Engineer: The site on this bacterial antibiotic biosynthesis monooxygenase mixes greasy side chains, charged groups and exposed strand backbone, so a binder must pay for displacing water from very different surfaces.

The target is: MTIRVVAHVIAKPDQIEALKALTLSILEPTRQESGCIQYELHQNLQDPTDFTFIEEWESEAALEAHLQTPHLQAAMAQLDGIVAAMPDIRSYQRLG

The starting nanobody, numbered sequentially along its chain, is: QLQLVESGGGLVQAGGSLRLSCTASGFGAMMGWFRQGPGKEREFVASITVFDGTTYYADSVKGRFTISRDNAKNTLYLQMNSLKSEDTAVYYCAASFIYAPRRERFYAYWGKGTRVTVSS

Computed backbone of the complex, before any changes:
């Protein structure tokens, strides 16, 4: 059973370019992880502070391993002062 | 690197109260408390979403324990009332980057724990 993840990461208004650079930097390392099926970053067309990841993982184990990778942990450690709020990251089973 | 430090553990008589604190050097999407009693597996106690403050409790503590968070101090609390001998355990503060209120496997950061002993 594959796992879908949606992650909303909201920049402070004066930190949009900083968050954009940071979130772009983890795309390639994440796509190389075992069990990563899809990992795409989007910017909300109506709200340029909103950077949203749309992801698919082979299993809960693959998602758990991703959360413990050095590149993700390093990125999460750099969010202080850049984000307006904690990221909202949720996992889903696709129904349709 | 997110670091979690618990405090507030101790010896308390049954029926008493105790407040645990956990200071964090960063932030996660979920913060929570887990506990491990003598000879038992670690179990979920309570959690809170950092984004909106929604709380979750194990059935065994619902109505007796209250989880809360002070955003200004980046501190997580567990108020434990009406304590029972069954509540004797090492209590761990934990954080997750993902919304997983009760799922221990998704909590990536753990404190070293603080011991609570409830005597009869």
């Amino acid at each position: 059973m594959t796992i879908r993840v949606v992650a909303h990461v909201i920049a402070k208004p004066d930190q949009i370019e900083a968050l954009k650079a940071l979130t772009l930097s983890i795309l390639e390392p994440t796509r190389q992880e075992s069990g990563c099926i899809q990992y795409e970053l989007h910017q909300n067309l109506q709200d340029p502070t909103d950077f949203t990841f749309i992801e698919e993982w082979e299993s809960e184990a693959a998602l758990e391993a991703h959360l413990q990778t050095p590149h993700l942990q390093a990125a999460m450690a750099q969010l202080d002062g850049i984000v307006a709020a904690m990221p909202d990251i949720r996992s889903y089973q696709r129904l349709g | 690197q997110l670091q979690l430090v618990e405090s507030g553990g101790g010896l308390v008589q049954a029926g008493g109260s105790l407040r645990l604190s956990c200071t964090a050097s960063g932030f996660g999407a979920m913060m929570g408390w887990f506990r491990q009693g003598p000879g038992k597996e670690r179990e979920f106690v309570a959690s809170i979403t950092v984004f909106d403050g929604t709380t979750y409790y194990a059935d065994s503590v619902k109505g007796r324990f209250t989880i809360s968070r002070d955003n200004a101090k980046n501190t997580l609390y567990l108020q434990m009332n009406s304590l029972k001998s069954e509540d004797t355990a090492v209590y761990y503060c934990a954080a997750s980057f993902i919304y997983a209120p009760r799922r221990e496997r998704f909590y990536a950061y753990w404190g070293k724990g603080t011991r609570v002993t409830v005597s009869s």

Analyst: All structures and outcomes here are computed rather than measured, with each effect drawn from comparing predicted interfaces. Every candidate is made from and judged against the incumbent, the best design so far.

Engineer: What does Y99->M do in the binder's CDR3 loop?

Analyst: It is predicted to bind far worse. Y99 makes a backbone-to-backbone hydrogen bond with target I89 and rests against target R90, whereas the methionine variant has no reliable placement. Methionine has the same backbone groups, so the ring may be what steadies this pairing.

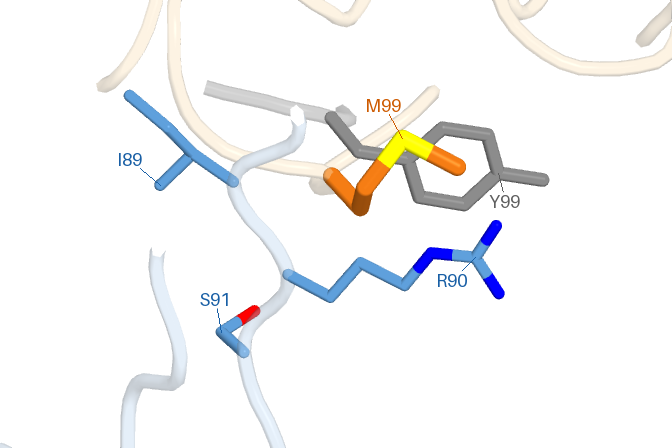
Y99->M beside target I89, R90 and S91, with the old side chain gray, the new one orange and target residues blue. Throughout, dashed lines are the polar contacts of just the one model drawn; a bond that most other predictions lack is treated as absent in the text.

Engineer: And Y99->W with R105->H?

Analyst: That is a large predicted loss. The incumbent has Y99's strand pairing and R105's salt bridges to target E60 and E64, but this candidate's position is uncertain. Tryptophan is bulkier and histidine is shorter and mostly neutral, so either could be responsible.

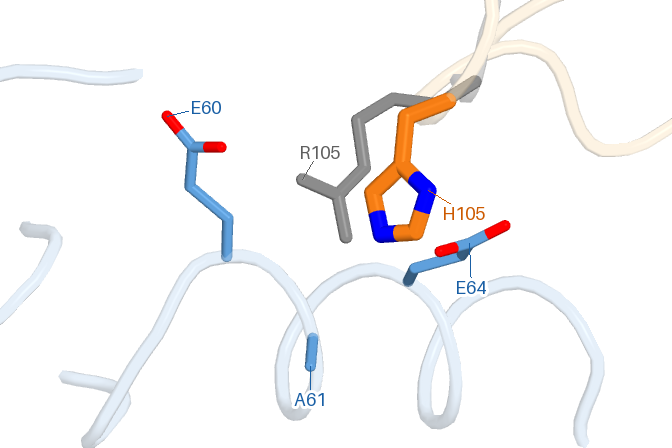
R105->H near target E60, A61 and E64.

Engineer: What about F27->N in CDR1 with Y109->F in CDR3?

Analyst: The pair outperforms in silico and becomes the incumbent. F27 lies against target V83 and M86, while the smaller, polar N27 keeps only M86. F109 still leans on target Q73 but lacks tyrosine's hydrogen bond to it. These lost contacts don't explain the gain, and neither mutation can take sole credit.

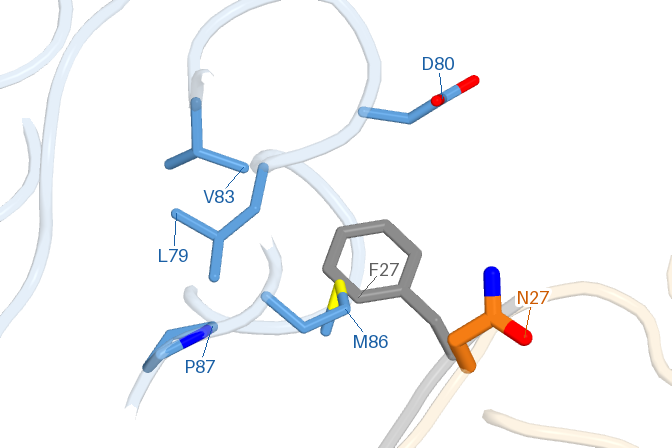
F27->N among target L79, D80, V83, M86 and P87.

Engineer: How does F51->S in CDR2 fare with F106->L?

Analyst: Predicted binding is about the same, so the incumbent stays. S51 loses phenylalanine's faint contact with target A85 and M86. F106 sits against target E60, L63 and E64, while L106 only grazes L63, E64 and L67. Binder A108 gains contact with target L67, which may compensate.

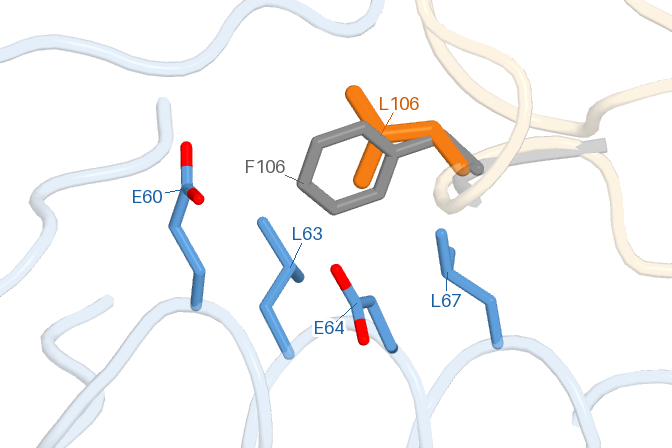
F106->L facing target E60, L63, E64 and L67.

Engineer: And F106->V alone?

Analyst: It is far less likely to bind, by the model. The ring's contacts along the target helix give way to an unresolved complex. Valine is shorter than leucine and branches nearer the backbone, so it may not reach that surface.

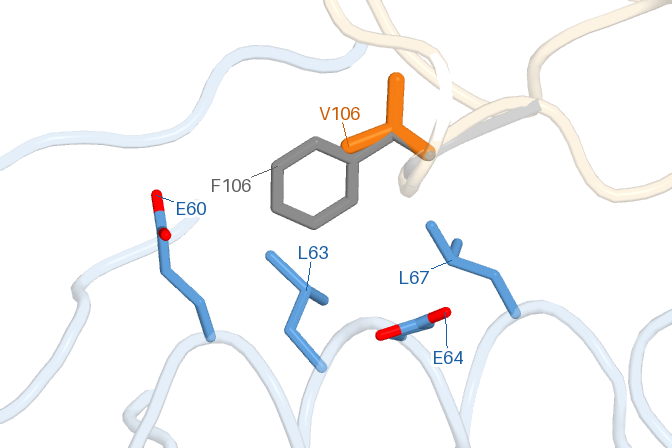
F106->V laid onto the incumbent's pose, near target E60, L63, E64 and L67.

Engineer: What happens with F97->G?

Analyst: This is expected to hurt badly. F97 covers target Q73 and M76, and the glycine variant cannot be placed with confidence. Removing the side chain probably both uncovers the methionine and loosens CDR3.

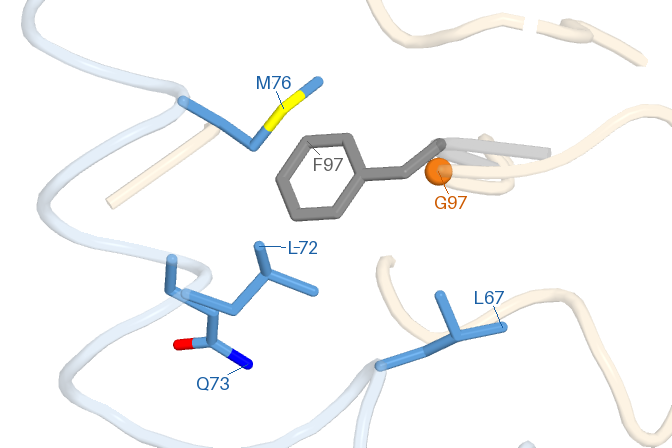
F97->G beside target L67, L72, Q73 and M76.

Engineer: Suppose Y99->P comes with R105->Y?

Analyst: The candidate underperforms heavily in silico. With no dependable pose, neither the pairing with target I89 nor the bridges to target E60 and E64 can be confirmed. Proline restricts the backbone and lacks an amide hydrogen, while tyrosine replaces a flexible cation with a rigid ring. Their effects can't be separated.

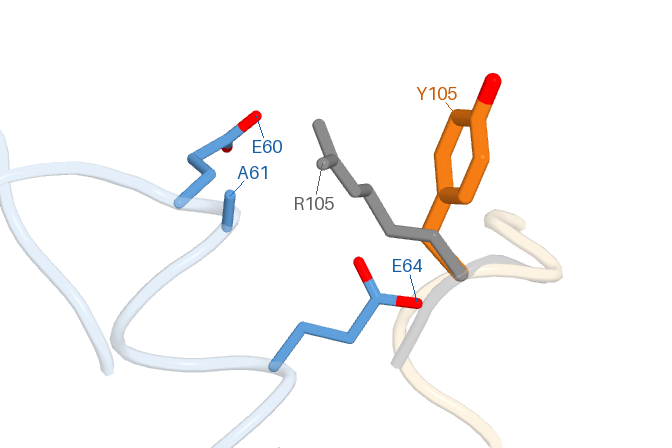
R105->Y laid onto the incumbent's pose, near target E60, A61 and E64.

Engineer: What of I98->L with the reversal F109->Y?

Analyst: Together they are predicted to bind worse. L98 keeps isoleucine's contacts with target L63, L67 and I89 and adds R90. Y109 meets target Q73 as F109 does, without recovering the starting hydrogen bond. The contacts leave this loss unexplained.

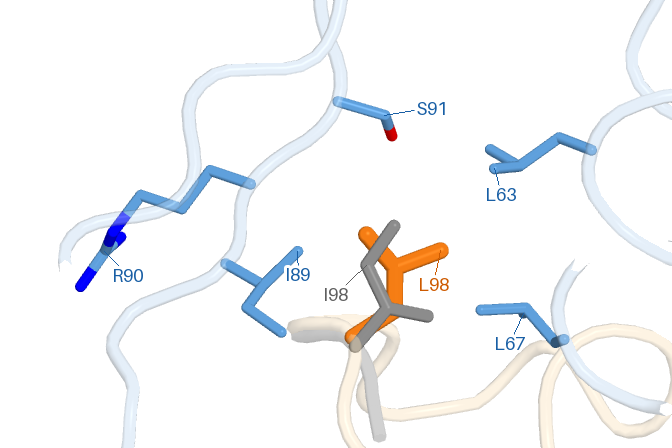
I98->L among target L63, L67, I89, R90 and S91.

Engineer: And I98->Y with R105->F?

Analyst: The predicted loss is large, and the binding geometry is uncertain. I98 normally sits between the target's helical L63 and L67 and its strand residue I89, where tyrosine may be too big. Phenylalanine also cannot form R105's salt bridges, so the cause is ambiguous.

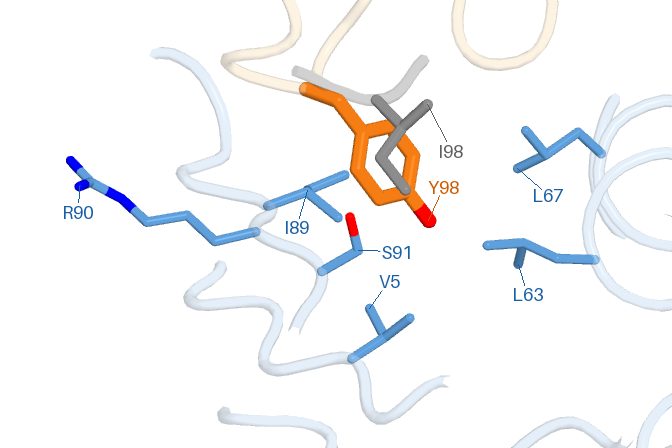
I98->Y among target V5, L63, L67, I89, R90 and S91.

Engineer: How about I98->V by itself?

Analyst: By the model, it is much less likely to bind. Valine is just one carbon smaller, yet no trustworthy arrangement replaces the contacts with target L63, L67 and I89. That suggests this hydrophobic patch needs a close fit.

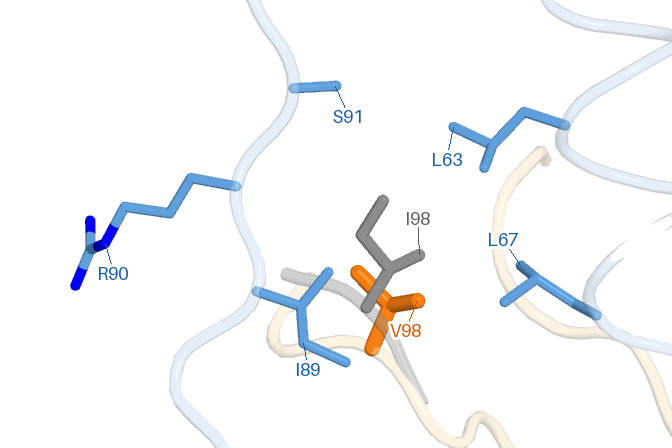
I98->V near target L63, L67, I89, R90 and S91.

Engineer: What do R105->L and A108->S do?

Analyst: They come out roughly level in silico and aren't kept. L105 still lies along target E60 and E64, without the salt bridges. A108 skims target Q68, and S108 skims both L67 and Q68. Unless serine compensates, the charge at binder position 105 seems dispensable, perhaps because exposed salt bridges compete with water.

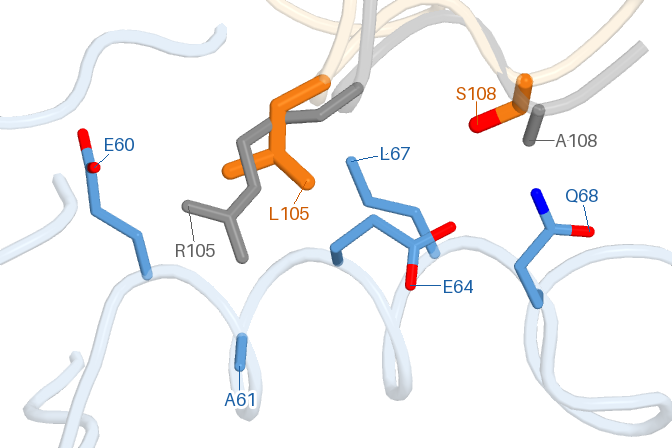
R105->L and A108->S beside target E60, A61, E64, L67 and Q68.

Engineer: And G28->I with R105->W?

Analyst: That pair is expected to hurt severely. G28 brushes target M86 and R105 engages both target glutamates, but this candidate has no credible docking. Added bulk at either position could be the trouble.

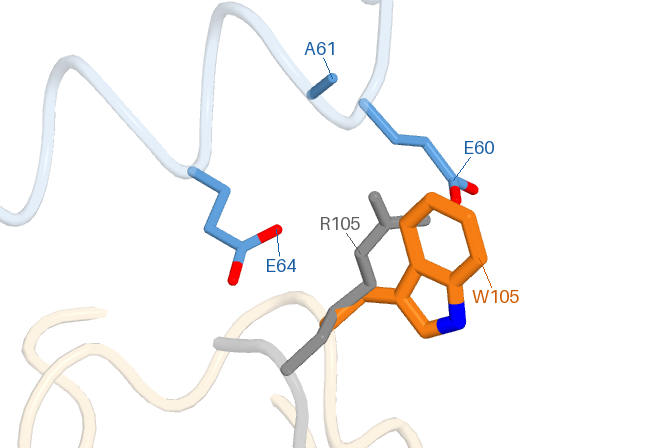
R105->W near target E60, A61 and E64.

Engineer: What about Y99->D?

Analyst: It is predicted to bind far worse. Aspartate might seem a natural partner for target R90, but tyrosine's contacts with I89 and R90 give way to an undefined interface. As with methionine, the missing ring is a plausible cause.

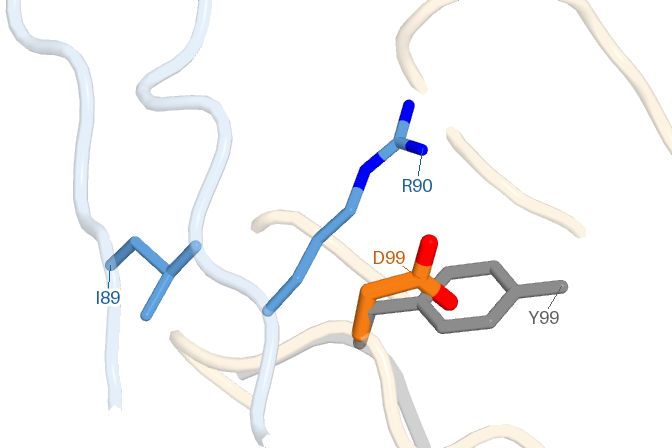
Y99->D beside target I89 and R90.

Engineer: How does F109->L compare?

Analyst: The prediction hardly moves, and F109 stays. Leucine only glances off target Q73, where phenylalanine makes fuller contact, so that contact probably contributes little.

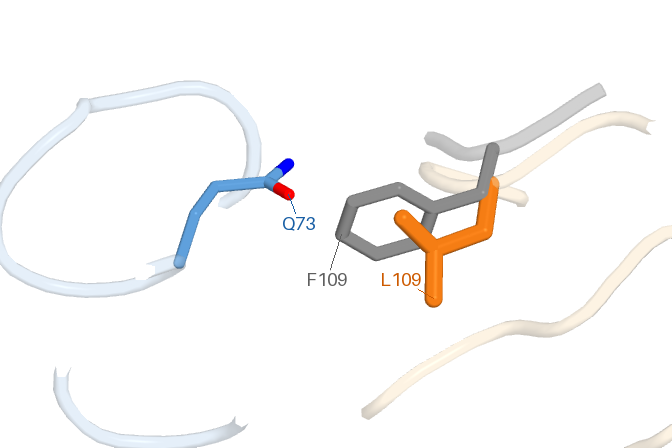
F109->L next to target Q73.

Engineer: What does A29->I do in CDR1?

Analyst: It brings a large predicted gain and becomes the incumbent. Alanine scarcely reaches target P87, whereas isoleucine nestles against M76, P87 and I89. Binder F51, I98 and A108 also gain contacts with target D88, V5 and Q68, respectively. The larger hydrophobic side chain probably fills a gap and seats the whole nanobody more closely.

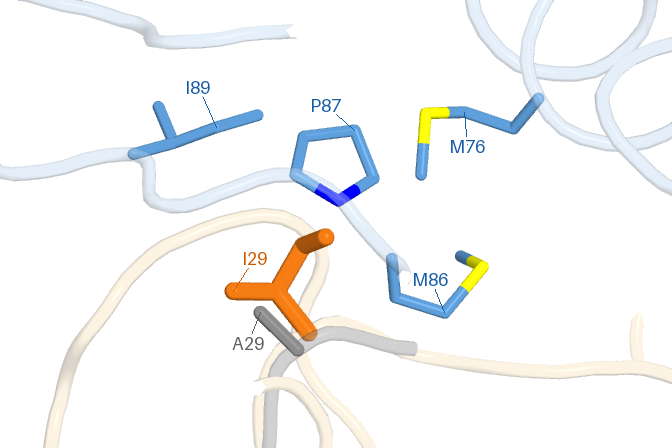
A29->I among target M76, M86, P87 and I89.

Engineer: And G28->A next door?

Analyst: It is expected to help, and is carried forward. Like glycine, alanine only brushes target M86. However, binder N27 gains hydrogen bonds to target D80 and the backbone of target M76, and binder F97 reaches target L67. Alanine is less flexible, so it may act by shaping the loop.

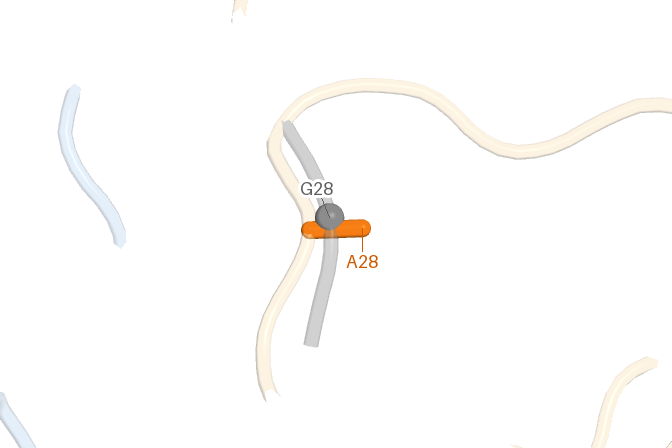
G28->A, with no target residue close enough to be drawn.

Engineer: What about N27->M?

Analyst: It underperforms in silico, so N27 stays. Methionine keeps contact with target M86 and adds L79, but loses the hydrogen bonds to M76 and D80. Binder F97 also parts from target L67. In this loop, directed polar bonds appear to be worth more than extra greasy contact.

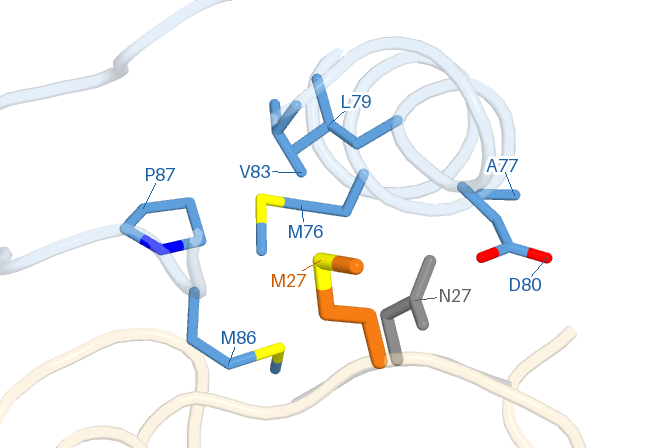
N27->M among target M76, A77, L79, D80, V83, M86 and P87.

Engineer: Which design comes out best overall?

Analyst: The one carrying F27->N, G28->A, A29->I and Y109->F. It is predicted to bind far better than the start, with a confidently modelled interface.

Its sequence is: QLQLVESGGGLVQAGGSLRLSCTASGNAIMMGWFRQGPGKEREFVASITVFDGTTYYADSVKGRFTISRDNAKNTLYLQMNSLKSEDTAVYYCAASFIYAPRRERFYAFWGKGTRVTVSS

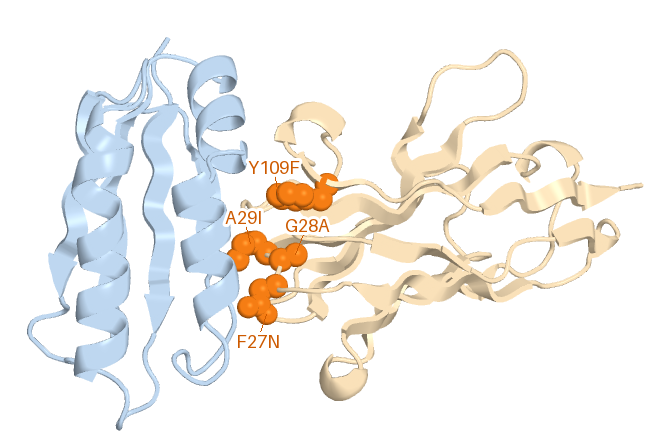
The final complex, with the target pale blue, the binder pale orange and side chains that differ from the start as orange spheres.

Engineer: So what does this target want from a binder?

Analyst: The predictions favor a closely fitted hydrophobic center. Binder I29 meets target M76, P87 and I89, while binder I98 meets target V5, L63, L67 and I89. Around them, the binder's aromatic F97 and F106 cover the helical surface, and its Y99 pairs with the target strand beside R90. In CDR1, they favor a hydrogen-bonding asparagine at 27 and alanine over glycine at 28.

Binder R103 and R105 form salt bridges with the target's glutamates, though 103 is untested and leucine at 105 is tolerated alongside S108. Binder position 109 accepts phenylalanine or leucine. The predictions argue against glycine at binder position 97, valine at 98 or 106, and replacing the ring at 99 with methionine or aspartate. Rings at 105 are suspect too, but appear only alongside other mutations.